# Designing a minibinder against a bacterial DUF192 domain-containing protein

The binder covers a surface of the target, a bacterial DUF192 domain-containing protein, that is built from a leucine-rich N-terminal helix, a second helix presenting proline, arginine and threonine, and a set of loops that mix aromatic, polar and charged side chains. The binder is a helical protein of 84 residues. Its first helix lies across this surface, while its later helices and a loop add contacts mainly along the target's N-terminal helix.

Target sequence: MTRLRFLVAALGILLGGCTTLHAEPTYQHGTVTLPSGTAISVEIADTPAKRTLGLGKRDGLRSGWGMLFVFKNTGRHPFWMKDMRFTIDILWLRNRRIVHISRNVPPPASGEKPVTLDPPVSANLVLELAAGQAEALGLETGQSLRYQF

Starting binder sequence: DDEDDKKFFLFMEMLSEIRDELAEEGEPDPNVDLAYEALKKGDMKELKKRFKKFVDSEEDLSDEEKKEAVKEIKKFVKQLQKNQ

Modelled complex:
Amino acid sequence: MTRLRFLVAALGILLGGCTTLHAEPTYQHGTVTLPSGTAISVEIADTPAKRTLGLGKRDGLRSGWGMLFVFKNTGRHPFWMKDMRFTIDILWLRNRRIVHISRNVPPPASGEKPVTLDPPVSANLVLELAAGQAEALGLETGQSLRYQF
Amino acid sequence: DDEDDKKFFLFMEMLSEIRDELAEEGEPDPNVDLAYEALKKGDMKELKKRFKKFVDSEEDLSDEEKKEAVKEIKKFVKQLQKNQ
């Protein structure tokens, strides 16, 4: 079965079964190593369900932790801040390279309908950190990261 | 509705993935891009039209799979319009 045929069939299943999406996903863990040699632990969001929830409904990130969103292809992947409760930094990556940093991205205002947002750049990996961590860790566009997951 | 919001976002992400997959294969389909933009704007007539054109053009889908995909998009649109 081609990948496209599989994606279309999966679309039909997801749309038809939307009222039964109850279980919170379980995230595998990995490591992101910075140019300084500092290691960040990450939860891995590598399926649509994991990426849709993301850090939503959490009160924060553990010290030294982030979430790494993994996409098969480099592209302009839509994102959203639904159910977010805290401000984050977003690092957009192409493979190993940081190509954009969105700093201090706030959660949505109380009572606002969640909005699907266009990303600032194309990416195949997205690293989310607690607000201020990109600066505190000395992260800049053009740097290369290493990851094991 | 929390579930309708998730469906909307998942469909946006899936259209994006289809677009990227077709581009990687060297066979981009403008109907996928147009469906994505229609969904983003809430233009459900255009969404149905463009998604159907994409599905109908897919050689790897059986007639039964094409009918099922079109049925699911109509159901999805009906659910969203009912809650709007």
């Amino acid at each position: 079965m081609t990948r496209l045929r599989f994606l279309v069939a999966a679309l039909g299943i997801l749309l038809g079964g939307c009222t039964t999406l109850h279980a919170e996903p379980t995230y595998q863990h990995g490591t992101v190593t910075l140019p300084s040699g500092t290691a960040i632990s990450v939860e891995i969001a590598d399926t649509p369900a994991k990426r849709t929830l993301g850090l939503g409904k959490r009160d924060g990130l553990r010290s030294g932790w982030g979430m790494l969103f993994v996409f098969k292809n480099t592209g302009r992947h839509p994102f959203w801040m639904k159910d977010m409760r805290f401000t984050i930094d977003i690092l957009w990556l192409r493979n190993r390279r940081i190509v954009h940093i969105s700093r201090n991205v706030p959660p949505p205002a109380s009572g606002e309908k969640p909005v699907t947002l266009d990303p600032p750049v194309s990416a195949n990996l997205v690293l989310e950190l607690a607000a201020g961590q990109a600066e505190a860790l000395g992260l800049e566009t053009g740097q290369s990261l290493r990851y094991q997951f | 509705d929390d579930e309708d919001d998730k469906k909307f976002f998942l469909f946006m992400e899936m259209l994006s993935e289809i677009r990227d997959e077709l581009a990687e294969e060297g066979e981009p389909d403008p109907n996928v891009d147009l469906a994505y933009e229609a969904l983003k704007k809430g233009d459900m007539k255009e969404l149905k039209k463009r998604f159907k054109k994409f599905v109908d053009s897919e050689e790897d889908l059986s007639d039964e799979e094409k009918k099922e995909a079109v049925k699911e998009i109509k159901k999805f649109v009906k659910q969203l319009q009912k809650n709007q």

All structures and effects on binding described here are computed, and none has been checked by experiment. Each design is made from the current lead and compared with it, beginning with the starting binder.

Design 1. Leu10→Phe/Met14→Val changes two residues of the binder's first helix, where Leu10 rests on target Pro48 and Met14 on target Ala10 and Leu11. With this pair, the binder likely ranks below the current lead. Phe10 still meets target Pro48, but Val14 has no steady partner. The short, branched valine probably cannot reach the hydrophobic surface that methionine covers, although either replacement could be responsible.

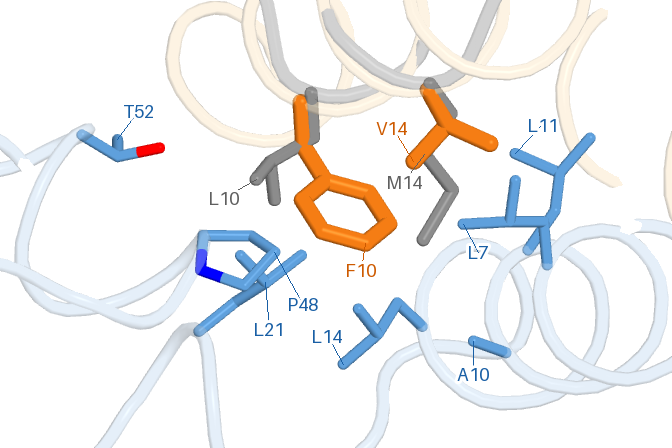
Leu10→Phe/Met14→Val, with old side chains in gray, new ones in orange and target residues, including Ala10, Leu11 and Pro48, in blue. Throughout, dashed lines are the polar contacts of just the one model drawn; some don't hold up in repeat predictions, and the text doesn't count them.

Design 2. Glu58→Phe/Ala69→Glu replaces a loop residue lying against target Leu4 and a fourth-helix residue that grazes target Val8. Carrying both, the binder is predicted to attach about as firmly as the current lead, which stays. Phe58 lies against target Arg3 and Leu7, Glu69 makes no lasting contact, and binder Ser16 gains a hydrogen bond to the backbone of target Arg76. These contacts bring no evident net gain.

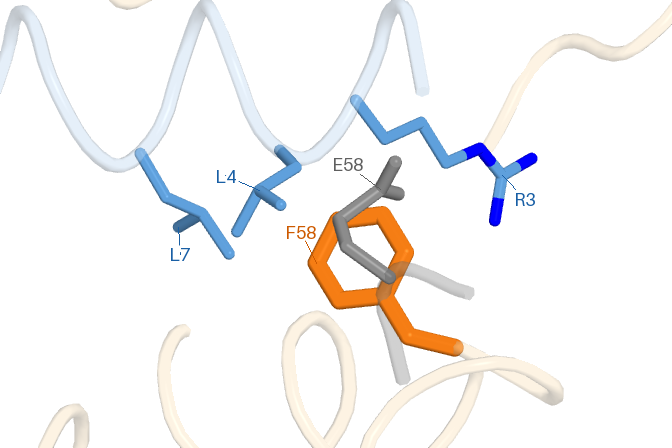
Glu58→Phe beside target Arg3, Leu4 and Leu7.

Design 3. Glu13→Tyr/Glu58→Val removes two glutamates, the first salt-bridged to target Arg51 and the second touching target Leu4. If tested, this design should come out far behind the current lead. The model gives it no reliable position on the target. A bulky ring may fit poorly beside target Arg51, but the effect of the valine cannot be separated out.

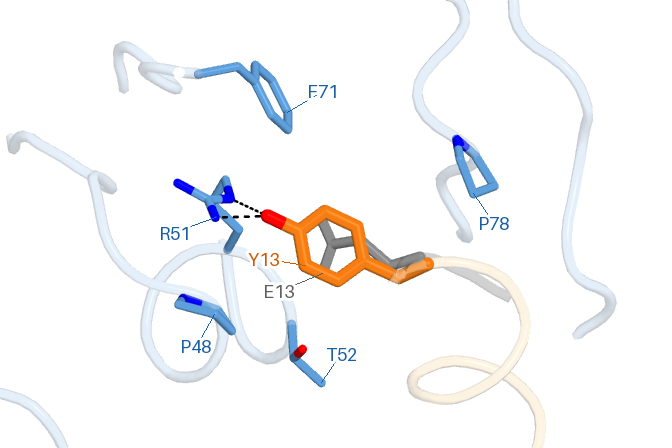
Glu13→Tyr among target Pro48, Arg51, Thr52 and Phe71.

Design 4. Lys7→Met alters a first-helix residue that only brushes target Leu15. The mutant is expected to bind the target much as the current lead does, and it is not kept. Met7 settles against target Leu15, a reasonable hydrophobic pairing that may be too peripheral to matter.

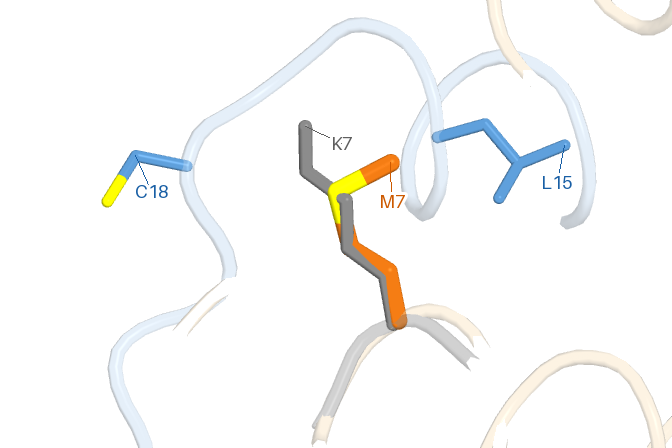
Lys7→Met near target Leu15 and Cys18.

Design 5. Asp20→Glu lengthens a first-helix side chain that sits against target Asn73. With Glu20, the binder likely ranks above the current lead, and this design takes its place. The extra methylene keeps the charge and appears to give useful reach, since Glu20 touches target Gly75 as well as Asn73. Binder Glu13 now packs against target Arg51 and Phe71, and binder Ser16 trades its contact with target Pro78 for a hydrogen bond to His77. Binder Asp5 loses its salt bridge to target Lys82, and binder Met12 loosens from target Thr116.

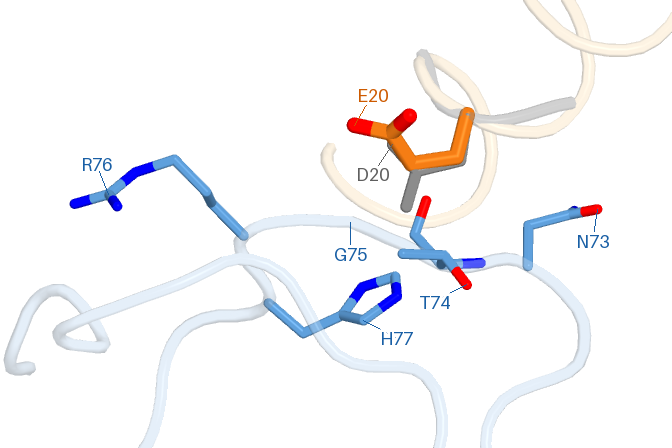
Asp20→Glu along the target loop from Asn73 to His77.

Design 6. Met12→Trp/Leu61→Tyr introduces two aromatic rings. Met12, in the first helix, lightly touches target Pro78 and Thr116, and Leu61, in a loop, leans on target Arg5. Carrying these replacements, the binder is predicted to attach far less firmly. No dependable complex emerges, so contacts cannot explain the result, though crowding by either ring is plausible.

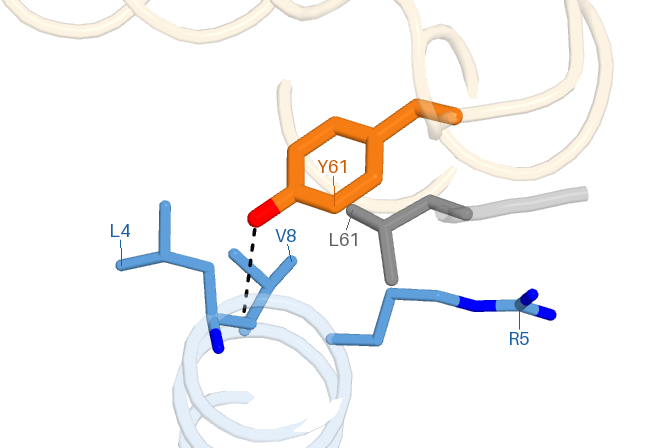
Leu61→Tyr next to target Leu4, Arg5 and Val8.

Design 7. Glu17→Lys/Glu25→Leu changes two first-helix acids. Glu17 forms a salt bridge with target Arg51, while Glu25 just reaches target Met1. In a test, the pair should fall well behind the current lead. Its placement on the target is uncertain. Putting a positive charge opposite the arginine is the likelier cause, although Leu25 may contribute.

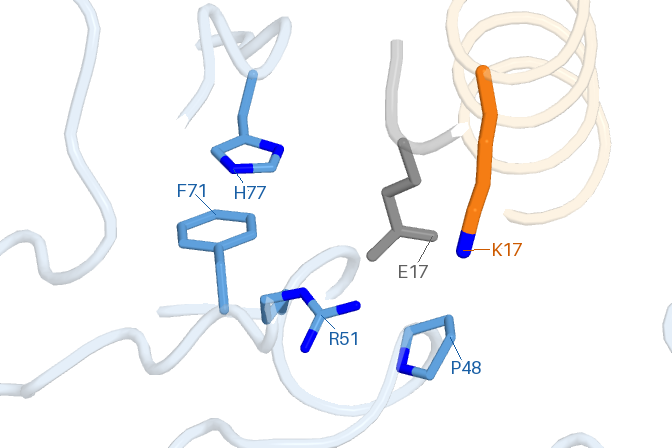
Glu17→Lys with target Pro48, Arg51, Phe71 and His77.

Design 8. Lys6→Glu/Leu10→Met alters neighboring turns of the first helix. Lys6 lies against target Trp80 and Lys82, close to the like charge of target Lys57, and Leu10 touches target Pro48. The mutant is expected to bind more avidly than the current lead, and both replacements are carried forward. Glu6 contacts target Thr52 and Trp80 and forms a salt bridge with Lys82. Met10 spreads over target Leu14, Pro48, Ala49 and Thr52, and binder Asp5 picks up target Pro114. Turning repulsion into attraction and fitting a flexible side chain between two target helices could both help.

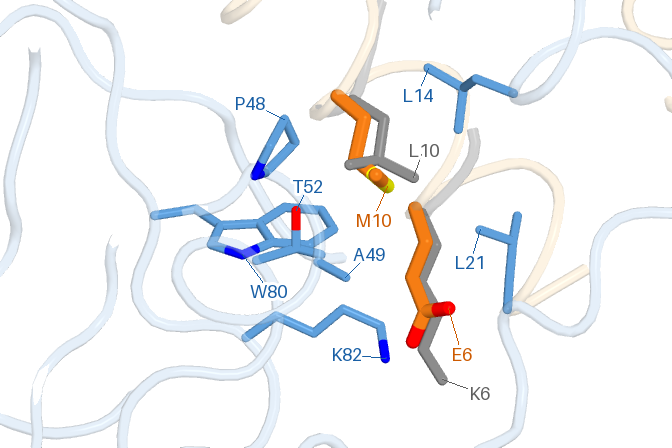
Lys6→Glu/Leu10→Met facing target Leu14, Pro48, Ala49, Thr52, Trp80 and Lys82.

Design 9. Phe9→Tyr adds a hydroxyl to a first-helix ring nestled among target Thr52, Pro78, Phe79, Trp80 and Thr116. With tyrosine here, the binder likely ranks below the current lead. Tyr9 keeps those neighbors and hydrogen-bonds to the backbone of target Pro78, while binder Met12 and Asp60 gain contacts with target Thr116 and Arg5, respectively. The added contacts do not explain the decline. Burying the hydroxyl may cost more than its bond returns.

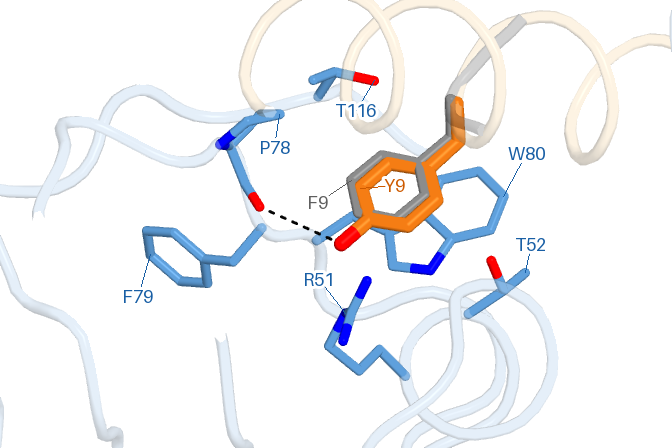
Phe9→Tyr surrounded by target Thr52, Pro78, Phe79, Trp80 and Thr116.

Design 10. Phe9→Glu puts an acid in place of the ring that meets target Pro78, Phe79 and Trp80. Carrying Glu9, the binder is predicted to hold the target much less firmly. It cannot be placed with confidence, probably because the aromatic packing is gone and a charge is costly to bury in this largely nonpolar pocket.

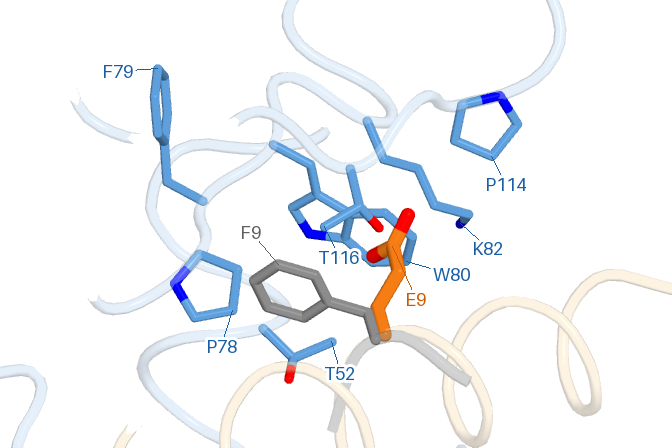
Phe9→Glu, laid onto the earlier design's pose, with target Thr52, Pro78, Phe79 and Trp80.

Design 11. Met10→Asp replaces the side chain spanning target Leu14, Pro48, Ala49 and Thr52. If tested, it should finish far behind the current lead. The model finds no convincing bound arrangement. Aspartate is presumably too short and too strongly hydrated to cover this mostly hydrophobic patch.

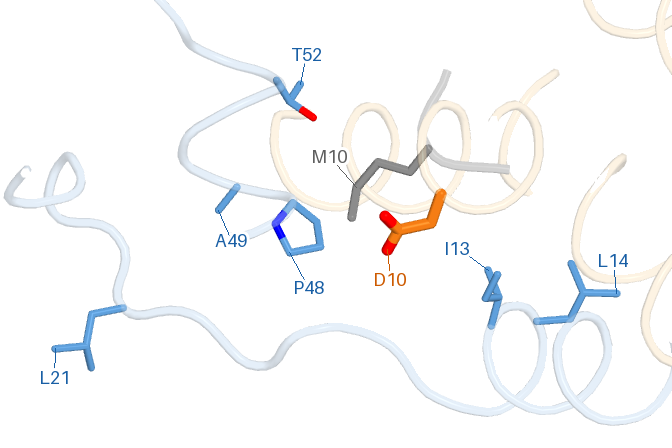
Met10→Asp beside target Leu14, Pro48, Ala49 and Thr52.

Design 12. Phe9→Ile exchanges the ring lying against target Pro78, Phe79 and Trp80 for an aliphatic side chain. The mutant is expected to bind far less avidly than the current lead. Its position on the target is unresolved. Hydrophobicity alone seems insufficient here, as the smaller, branched isoleucine lacks phenylalanine's reach and flat face.

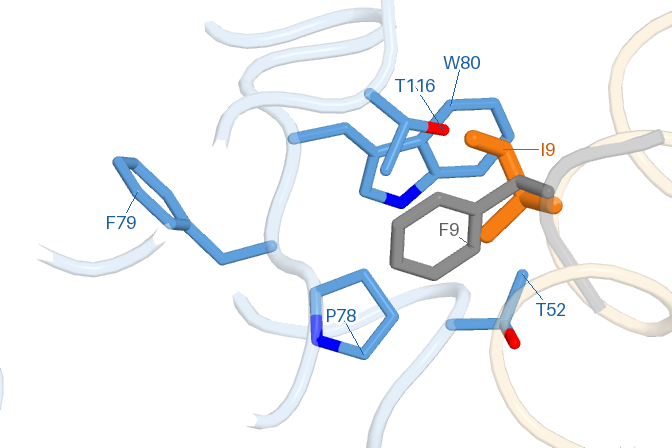
Phe9→Ile among target Thr52, Pro78, Phe79, Trp80 and Thr116.

Design 13. Leu61→Met changes the loop residue that touches target Arg5 and Val8 in the current lead. With Met61, the binder likely ranks alongside that lead, which is retained. Met61 shifts to target Leu4, and binder Phe54 also meets that leucine. One set of modest contacts appears to substitute for another.

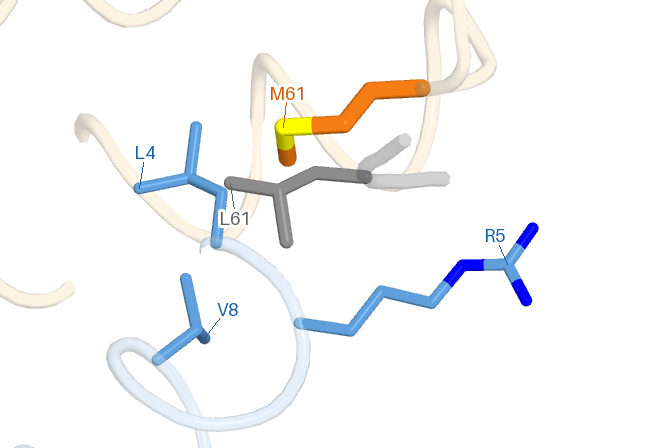
Leu61→Met near target Leu4, Arg5 and Val8.

Design 14. Glu13→Gln/Ile73→Leu makes two conservative replacements. Glu13 lies against target Arg51 and Phe71 and pairs with the arginine's charge, while Ile73, in the fourth helix, has no stable target contact. Carrying both, the binder is predicted to attach more firmly, and it becomes the current lead. Gln13 rests on target Pro48 and hydrogen-bonds to its backbone, as well as to target Arg51 and Thr52. Leu73 only skims target Leu15. Binder Glu20 gains target His77, and binder Glu6 comes near the like charge of target Asp83. An amide can both donate and accept hydrogen bonds, which may explain the gain, but neither replacement is tried alone.

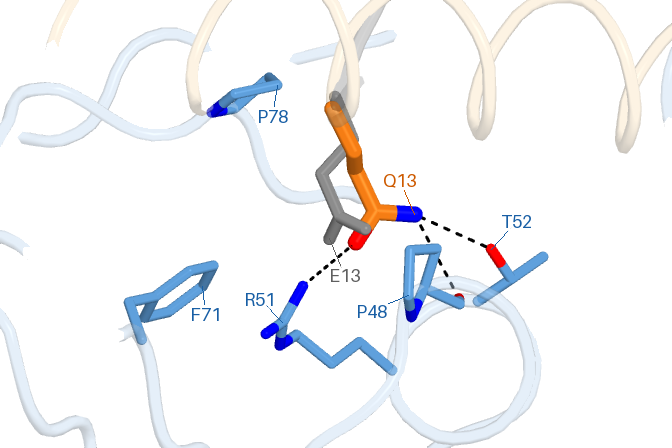
Glu13→Gln with target Pro48, Arg51, Thr52 and Phe71.

Design 15. Asp4→Ser/Ile18→Phe alters the first helix, where Asp4 has no regular partner and Ile18 sits on target Leu7. If tested, this design should trail the current lead. Ser4 remains unengaged, and Phe18 covers target Arg3, Leu4 and Leu7. Binder Met12, Glu17 and Glu24 gain contacts. However, the hydrogen bonds from binder Arg19 to the target Arg76 backbone and from binder Glu21 to target Asn73 disappear, as does the contact of binder Tyr36 with target Pro78. The larger ring may shift the binder against that loop.

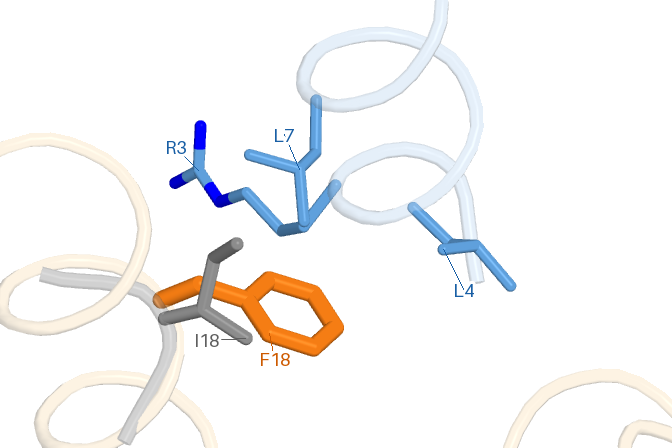
Ile18→Phe beside target Arg3, Leu4 and Leu7.

Design 16. Ile18→Phe/Pro28→Gly replaces the isoleucine on target Leu7 along with a loop proline that has no steady target contact. The mutant is expected to bind less avidly than the current lead. Phe18 again covers target Arg3, Leu4 and Leu7, and Gly28 finds no partner. Binder Lys7, Phe11 and Met12 add contacts, yet the same interactions of binder Arg19, Glu21 and Tyr36 are lost, suggesting a similar shift.

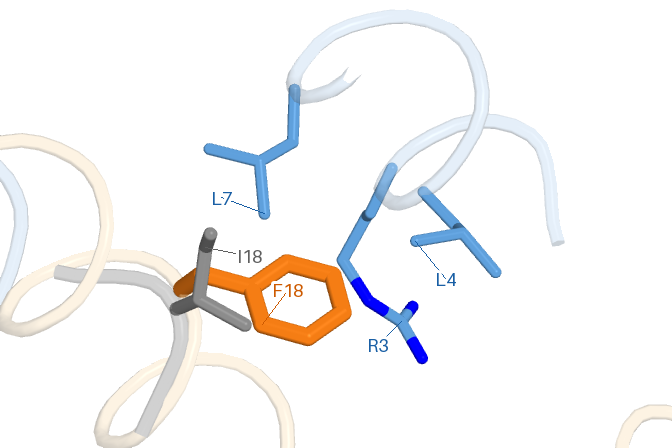
Ile18→Phe facing target Arg3, Leu4 and Leu7.

Design 17. Ile18→Phe/Glu59→Lys combines the replacement over target Leu7 with a charge reversal at a loop position that does not steadily engage the target. With these, the binder likely ranks below the current lead. Phe18 has the same partners as before, Lys59 has none, and binder Asp2, Lys7 and Phe11 gain contacts. The losses at binder Arg19, Glu21 and Tyr36 recur. Their appearance with three different companion replacements points to Phe18 as the probable cause.

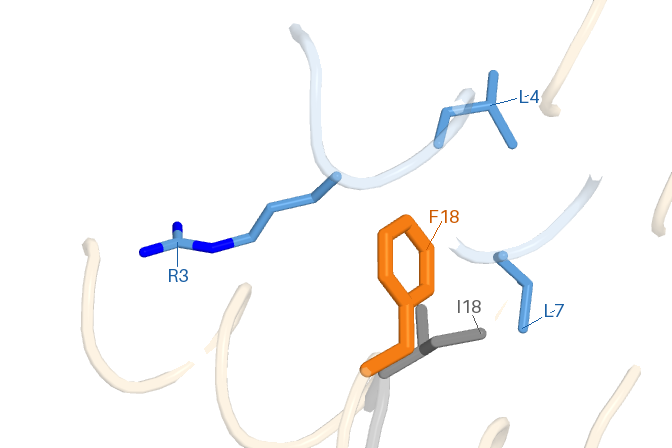
Ile18→Phe shown with target Arg3, Leu4 and Leu7.

Design 18. Met10→Asp/Gln13→Glu places acids where Met10 covers target Leu14, Pro48, Ala49 and Thr52 and where Gln13 hydrogen-bonds to target Pro48, Arg51 and Thr52. Carrying them, the binder is predicted to attach far less firmly. No trustworthy complex is obtained. Asp10 is probably the main cause, since it has a similar effect alone in design 11, whereas earlier leads accommodate Glu13.

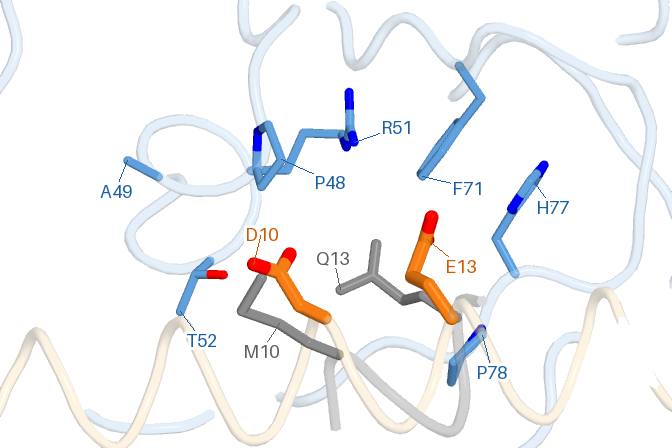
Met10→Asp/Gln13→Glu near target Pro48, Ala49, Arg51 and Thr52.

The best binder overall is design 14, which carries Lys6→Glu/Leu10→Met/Glu13→Gln/Asp20→Glu/Ile73→Leu. It is predicted to rank far above the starting binder, and its interface is modeled with confidence.

Final binder sequence: DDEDDEKFFMFMQMLSEIREELAEEGEPDPNVDLAYEALKKGDMKELKKRFKKFVDSEEDLSDEEKKEAVKELKKFVKQLQKNQ

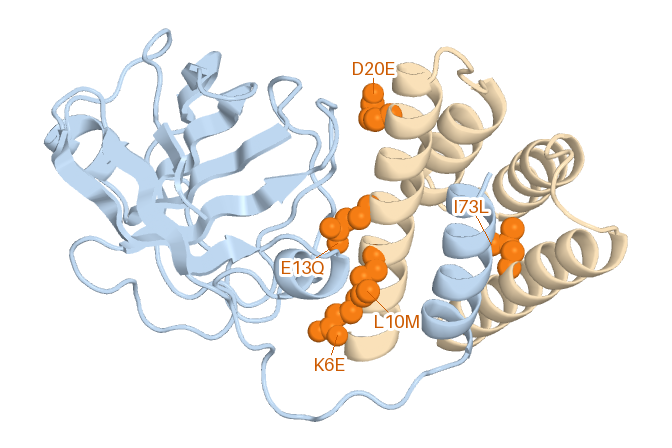
The final complex, with the target in pale blue, the binder in pale orange and side chains that differ from the start as orange spheres.

The predictions favor an interface carried by the binder's first helix, with a closely fitted hydrophobic center. Phenylalanine is preferred at position 9, against target Pro78, Phe79 and Trp80, and a flexible methionine suits position 10, between target Leu14 and Pro48. Binder Met14 and Ile18 are worth keeping against the target's N-terminal helix.

Around that center, the favored designs have matched polar side chains: glutamate at position 6 for target Lys82, glutamine at 13 for target Pro48, Arg51 and Thr52, glutamate at 17 for target Arg51, and the longer of the two acids at 20 for the target loop around Gly75. The evidence for positions 6, 13, 14, 17 and 18, and for methionine over leucine at 10, comes from paired replacements. Binder positions 7, 58 and 61 accept some hydrophobic replacements with little predicted effect.

The predictions disfavor an acid at position 9 or 10, a hydroxyl or a branched aliphatic side chain at 9, and probably a positive charge at 17 or an aromatic ring at 13 or 18. They favor side chains that fit their own site while preserving the binder's contacts with the target loop from Asn73 to Pro78.